The starting design is a 78-residue minibinder that lays two helices against a mostly helical face of its target, a carrier domain-containing protein from Pseudonocardiaceae. All structures and effects described here are a model's predictions, plausible but untested by experiment.

Target sequence: MTTRPGTRDEVFAEISTMLLRVLDQYGLEDVEITADTTFHEDLGLESIDLVTVGSMLTERYGHTVNLAAFLADLDLDEIIGLRVSLLVDFVLSQLSSTVTAER

Starting design: MSKEERAEIILKKILGLQFDIKTIEDRLPETIAELAANNDGVRSAKLRNLIEQAIDFAAALKVKLARTIAEYKRVYNQ

Here is the predicted structure of the unmutated complex.
Amino acid sequence: MTTRPGTRDEVFAEISTMLLRVLDQYGLEDVEITADTTFHEDLGLESIDLVTVGSMLTERYGHTVNLAAFLADLDLDEIIGLRVSLLVDFVLSQLSSTVTAER
Amino acid sequence: MSKEERAEIILKKILGLQFDIKTIEDRLPETIAELAANNDGVRSAKLRNLIEQAIDFAAALKVKLARTIAEYKRVYNQ
């Protein structure tokens, strides 16, 4: 496939870094992030934090990656239970279905 | 689960959505003011992305709020 940054592991690492930056503004340290980690229950993140993460995703991967549009199609319970893996899968699906933005 | 317990769960979801929407929208004037004062093109693009995500997500939450209120009314009227 032709996506940049390419692999699931690379996307996961980048998303984890984004989440750690958000958590750092709350003073949280030594947070473990895995694919099964939930945004709300495990990380304590709220809907406003998803706005921040969404802007980071668009900045990194381009305007075709629109988290708010993706979440609009999910049920509320799916958003409340949102896992890091779902975010990774979303980014990968967008990169594979569109031309990867150049820097 | 009883009718009363279901209604209570739905009401909590409504209150949470209202809080989330207010939190997002209360932050918008500050971010818009920061964009208006900013002279750095890279920073400007970052601020515009943040504003766009905030607007889009708040709009999505308002649709979910309307749906959740409708659900509450149906349960309450049973």
């Amino acid at each position: 496939m032709t996506t940049r940054p390419g692999t699931r592991d690379e996307v996961f690492a980048e998303i984890s870094t984004m989440l750690l930056r958000v958590l750092d503004q709350y003073g949280l340290e030594d947070v473990e992030i895995t694919a099964d980690t939930t945004f709300h229950e495990d990380l304590g993140l709220e809907s406003i934090d998803l706005v921040t993460v969404g802007s980071m995703l668009t900045e990194r991967y381009g305007h075709t990656v629109n988290l708010a549009a993706f979440l609009a199609d999910l049920d509320l319970d799916e958003i409340i239970g949102l896992r890091v893996s779902l975010l990774v899968d979303f980014v990968l699906s967008q990169l594979s279905s569109t031309v990867t933005a150049e820097r | 689960m009883s009718k009363e317990e279901r209604a209570e769960i739905i009401l909590k979801k409504i209150l949470g959505l209202q809080f989330d929407i207010k939190t997002i929208e209360d932050r918008l004037p500050e971010t818009i003011a920061e964009l208006a004062a900013n002279n750095d093109g890279v920073r400007s693009a970052k601020l515009r992305n943040l504003i766009e995500q905030a607007i889009d997500f708040a709009a999505a939450l308002k649709v979910k709020l309307a749906r959740t209120i409708a659900e509450y009314k149906r349960v309450y009227n049973q």

On binder helix 1, K13 and L17 rest against target L76, and K13 forms a salt bridge with target D77. Binder D20 hydrogen-bonds to target S47, while binder T23, I24 and R27 gather around target I48.

On helix 2, binder K46, N49, L50 and Q53 follow the target helix running from V51 to E59. Binder F57 lies among target S47, L50, V51 and L71, and binder A60 and K64 meet target A72. Note that each chain has its own L50.

## Step 1: I24Y and T68Y

The predicted affinity with I24Y and T68Y shows a large decline from the running best, here the starting design. Binder I24 sits against target I48 and V51, while binder T68, on helix 2, only grazes target L76. With both tyrosines, the binder cannot be placed reliably, so there are no new contacts to read. Added bulk may be responsible, but this step cannot say at which position. Neither mutation is kept.

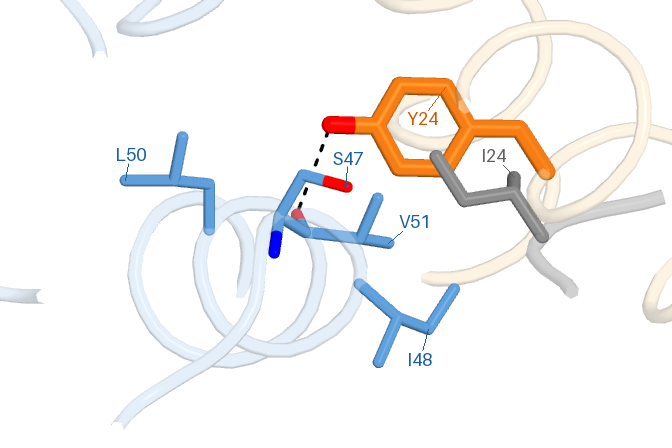
I24Y beside target S47, I48, L50 and V51, with the old side chain in gray, the new one in orange and target residues in blue. Dashes in these pictures mark polar contacts in a single prediction; some don't hold up in repeat predictions, and the text doesn't count them.

## Step 2: Q53V

If you make Q53V in this binder, predicted binding stays about where it was. The glutamine contacts target G54 and S55 and hydrogen-bonds to target N66 and the A68 backbone. Valine gives up those bonds but adds contact with target V51, and binder F57 exchanges target S47 for L67 and A68. The extra nonpolar contact may offset the lost bonds. Q53 stays.

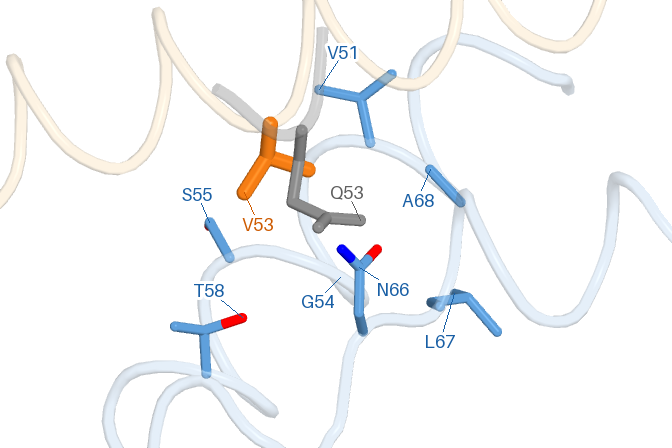
Q53V with target V51, G54, S55, T58, N66, L67 and A68.

## Step 3: T68W

Binding after T68W is predicted to be far weaker. The threonine only brushes target L76, yet with tryptophan in its place the model finds no dependable arrangement of the complex. A position that contributes little contact may still lack room for a large ring, which would also fit the result of step 1. T68 is retained.

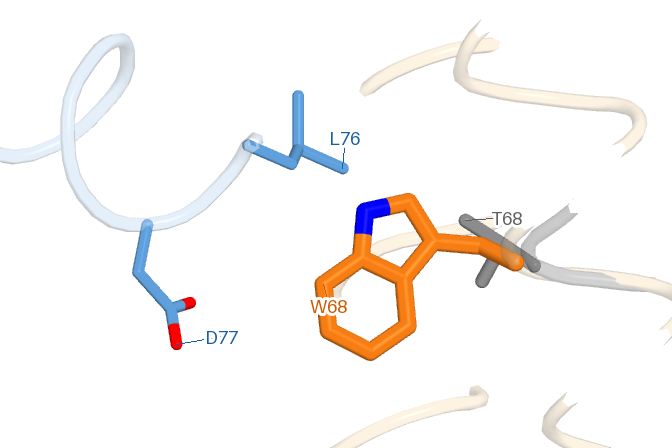
T68W near target L76 and D77.

## Step 4: K46H

The computed affinity with K46H declines from the running best. The lysine, on helix 2, lies against target E59; histidine keeps that contact and adds a hydrogen bond. The contacts alone therefore do not explain the loss. Charge might, since lysine is positive beside this glutamate and histidine is mostly neutral. K46 stays.

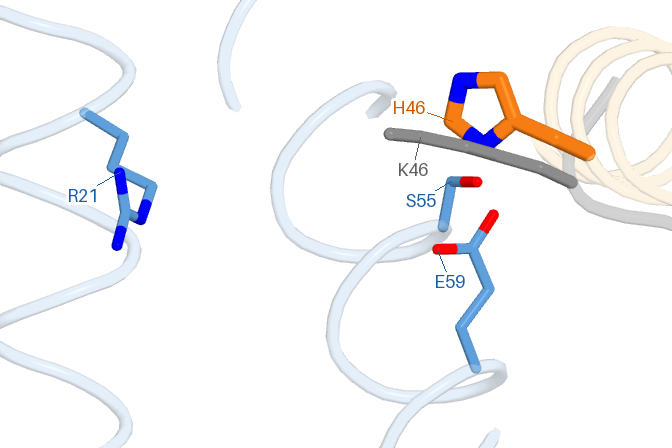
K46H with target R21, S55 and E59.

## Step 5: R27V and A54W

If you make R27V and A54W together, predicted binding goes down sharply. Beforehand, binder R27 leans on target I48, and binder A54, on helix 2, just reaches target V51. Afterward, the binder's placement is too uncertain to interpret. Tryptophan is a big addition so near the target helix, but its effect cannot be separated here from that of the valine. Both are dropped.

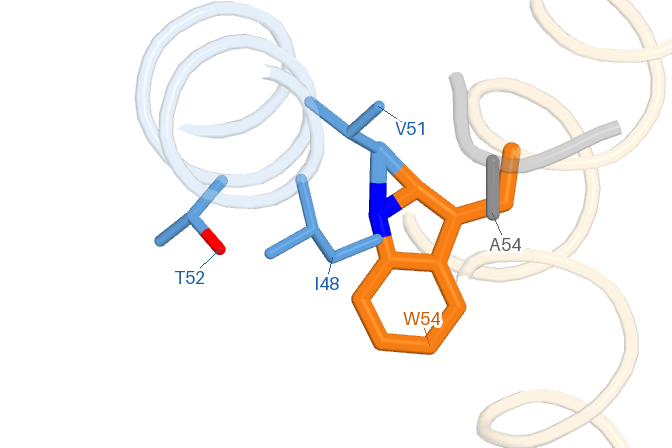
A54W beside target I48, V51 and T52.

## Step 6: A60V

Modelled binding after A60V is stronger. On helix 2, the alanine touches only target A72, whereas valine spans target A68 and A72. These alanines lie a helical turn apart, and their low, nonpolar surface probably suits a somewhat larger hydrophobic partner.

Nearby, binder F57 gains target A68 and binder N49 hydrogen-bonds to target S55. The improvement comes even though binder Q53 loses its hydrogen bonds, binder K64 leaves target I79, and binder D20 approaches the like charge of target E46. A60V is carried forward in the new running best.

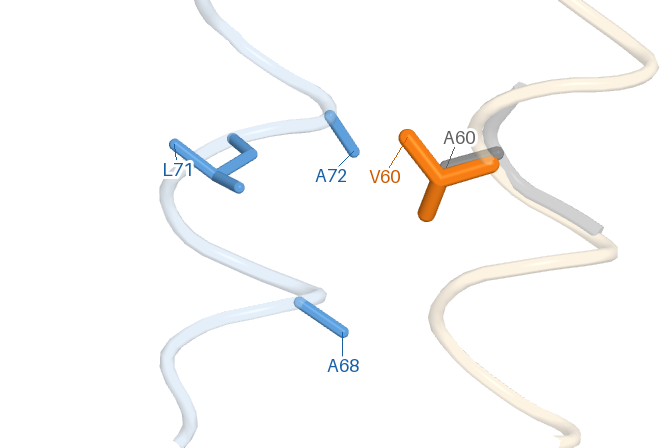
A60V with target A68, L71 and A72.

## Step 7: F57W

The expected affinity with F57W shows no real departure from the running best. Phenylalanine now contacts target L50, V51, L67, A68 and L71. Tryptophan trades L67 for target I79 and hydrogen-bonds to target S47, while binder D20 loses its own bond to that serine. Contacts also come and go along helix 2, and the gains and losses appear to cancel. The mutation is not kept.

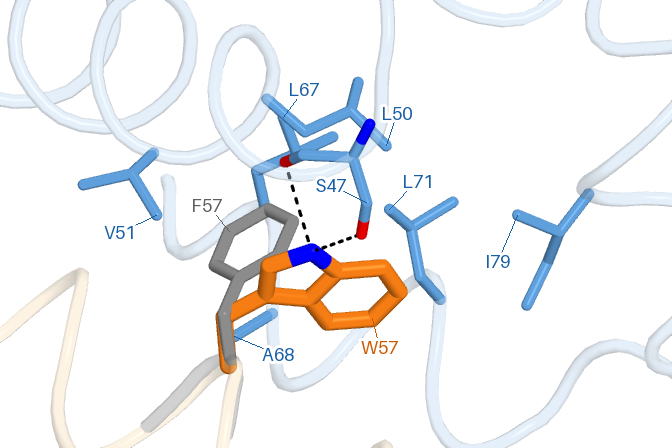
F57W among target S47, L50, V51, L67, A68, L71 and I79.

## Step 8: F19Y and L50Y

If you make F19Y and L50Y in the binder, predicted binding goes up. On helix 1, F19 has no lasting contact with the target, but Y19 touches target E46 and hydrogen-bonds to it. On helix 2, the leucine contacts target V51, and the longer Y50 covers target T52 as well. Binder Q53 also gains a hydrogen bond to target T58, and binder D20 is no longer close to target E46.

Either the new polar contacts or the wider coverage could be helping. Both mutations enter the running best.

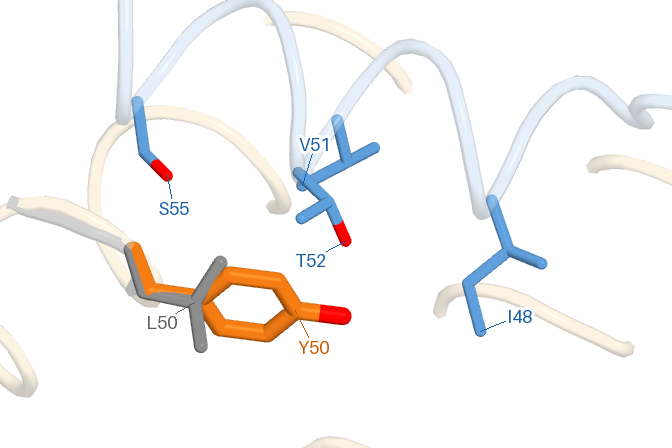
Binder L50Y with target I48, V51, T52 and S55.

## Step 9: D20Q

Binding after D20Q is predicted to be about the same. The aspartate hydrogen-bonds to target S47; glutamine bonds to that residue's backbone and also touches target E46. Removing a negative charge near a glutamate might be useful, but binder Y19 loses its hydrogen bond to E46, and no net benefit emerges. D20 stays.

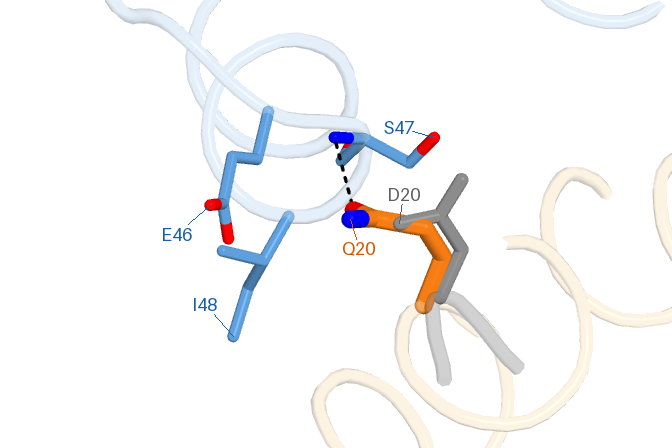
D20Q beside target E46, S47 and I48.

## Step 10: Y19N

The computed affinity with Y19N is essentially level with the running best. The shorter asparagine loses the tyrosine's hold on target E46. Binder R27 also leaves target I48, and binder Q53 loses its bond to target T58. Since all this costs so little, L50Y is the likelier source of the gain in step 8, although it has not been tried alone. Y19 remains.

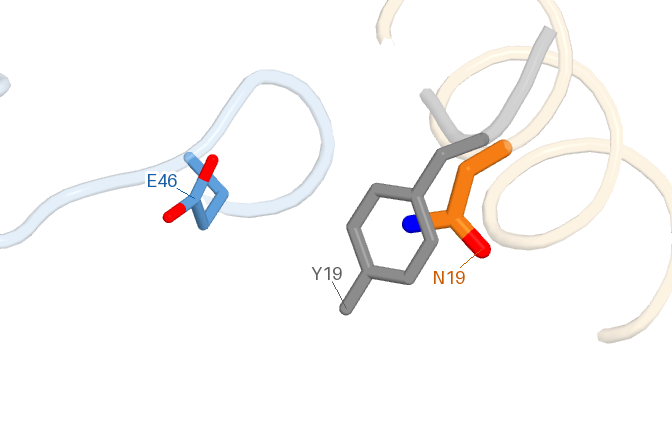
Y19N near target E46.

## Step 11: Q53N

If you make Q53N, modelled binding stays roughly put. Glutamine lies over target G54 and S55 and hydrogen-bonds to target T58. Asparagine, one carbon shorter, touches target V51 and G54 and bonds instead to S55 and the V51 backbone. Together with the valine result, this suggests that no particular hydrogen bond is essential here. Q53 is retained.

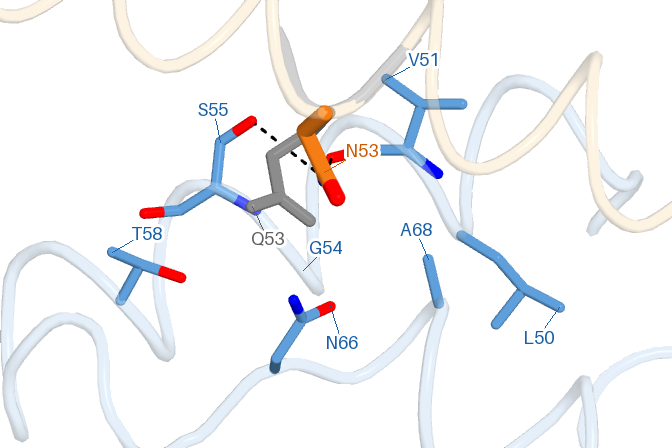
Q53N with target L50, V51, G54, S55, T58, N66 and A68.

## Step 12: R27G

Predicted binding after R27G is much the same. Removing the side chain ends its contact with target I48, and the hydrogen bonds from binder Y19 to target E46 and from binder Q53 to target T58 also disappear. The arginine thus seems dispensable, which points toward A54W as the problem in step 5 without proving it. The running best keeps R27.

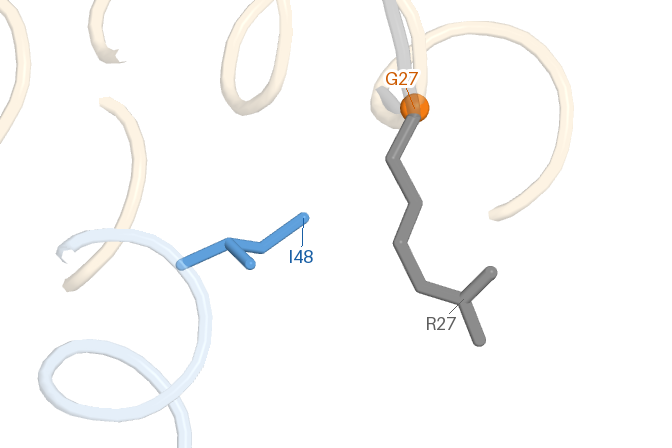
R27G beside target I48.

## Step 13: K46H and A54Y

The expected affinity with K46H and A54Y falls below the running best. Binder K46 by now forms a salt bridge with target E59, which histidine replaces with a hydrogen bond. Y54 reaches target I48 and V51, where alanine only skims V51, but binder Y50 loses V51 and binder N49 loses target T58.

K46H already lowers predicted binding by itself, so the lost charge pairing may be enough to explain this result, and the tyrosine's share is unclear. Neither mutation is kept.

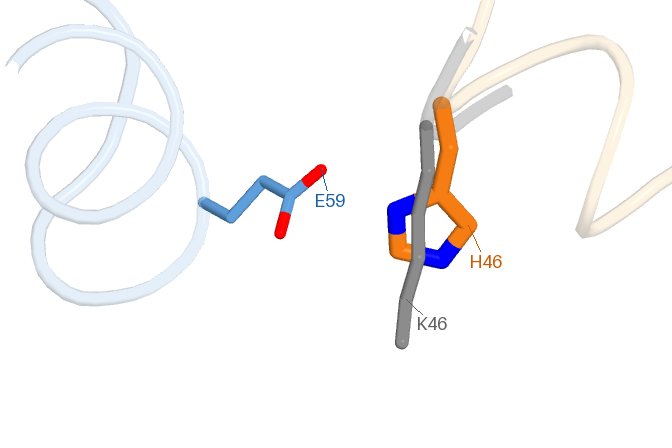
K46H next to target E59.

## Step 14: F57I

If you make F57I, binding is predicted to go up. Isoleucine keeps the ring's contacts with target L50, V51, A68 and L71 and gives up L67. Binder A54 now settles against target V51 and binder V60 against target L71, though binder K64 loses some contact with target A72.

A compact, branched side chain may let helix 2 sit more snugly than either phenylalanine or tryptophan allows. F57I joins the running best.

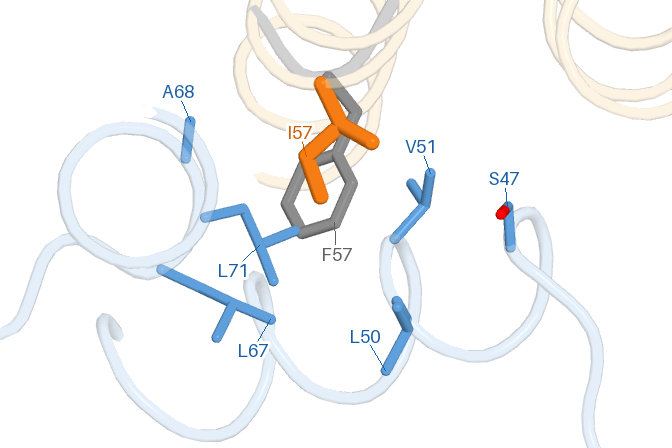
F57I among target S47, L50, V51, L67, A68 and L71.

## Step 15: A54K and D56G

Computed binding after A54K and D56G is far weaker. In the running best, binder A54 rests on target V51 and binder D56 lightly touches target A68. The variant has no trustworthy bound structure to compare. Lysine brings a long, charged side chain to a nonpolar spot, and glycine tends to destabilize a helix, so either or both could be responsible. Both are discarded.

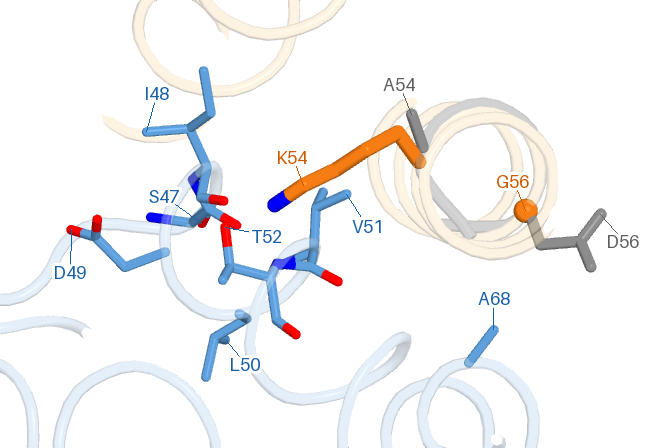
A54K and D56G laid onto the earlier design's pose, with target S47, I48, D49, L50, V51, T52 and A68.

## Step 16: R27K and Y50F

The predicted affinity with R27K and Y50F shows no clear departure from the running best. Lysine touches target I48 as arginine does, and phenylalanine covers target V51 and T52 as tyrosine does, suggesting that the ring matters more than its hydroxyl. Elsewhere, binder D20 gains a backbone hydrogen bond with target S47, while binder Q53 loses its bond to target T58 and binder I57 loses target L50. Neither mutation is carried forward.

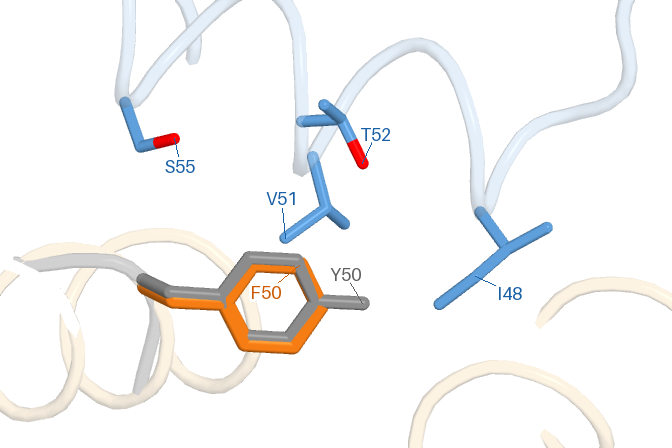
Y50F with target I48, V51, T52 and S55.

## The resulting design

The best design overall comes from step 14 and carries F19Y, L50Y, F57I and A60V. It is predicted to bind far better than the start, and its interface is modelled with confidence.

Final design: MSKEERAEIILKKILGLQYDIKTIEDRLPETIAELAANNDGVRSAKLRNYIEQAIDIAAVLKVKLARTIAEYKRVYNQ

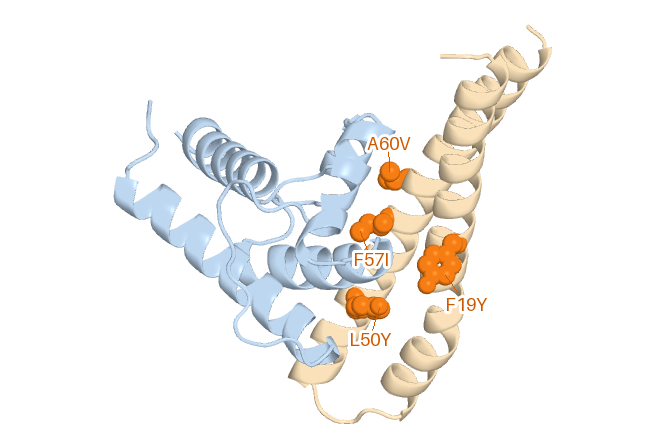
The whole final complex, with the target in pale blue, the binder in pale orange and side chains that differ from the start as orange spheres.

## What this target wants

The predictions favor a closely fitting hydrophobic face on binder helix 2. Isoleucine at position 57 suits the patch formed by target L50, V51, A68 and L71 better than either aromatic residue tried, and valine at 60 covers target A68, L71 and A72. An aromatic ring at binder position 50, over target V51 and T52, also appears helpful, though that evidence is indirect. Opposite target E59, lysine is favored over histidine at binder position 46.

The modelled interface also retains binder K13 and L17 at target L76, binder T23 and I24 at target I48, and binder K64 at the backbone of target A72 and L74, but none is varied alone. Binder positions 19, 20, 27 and 53 are more forgiving, and rearranging their hydrogen bonds or peripheral contacts brings no predicted gain.

The predictions argue against tryptophan at binder position 68. They also suggest keeping binder A54 small and avoiding tyrosine at 24 or 68 and glycine at 56, although these cautions rest only on paired mutations.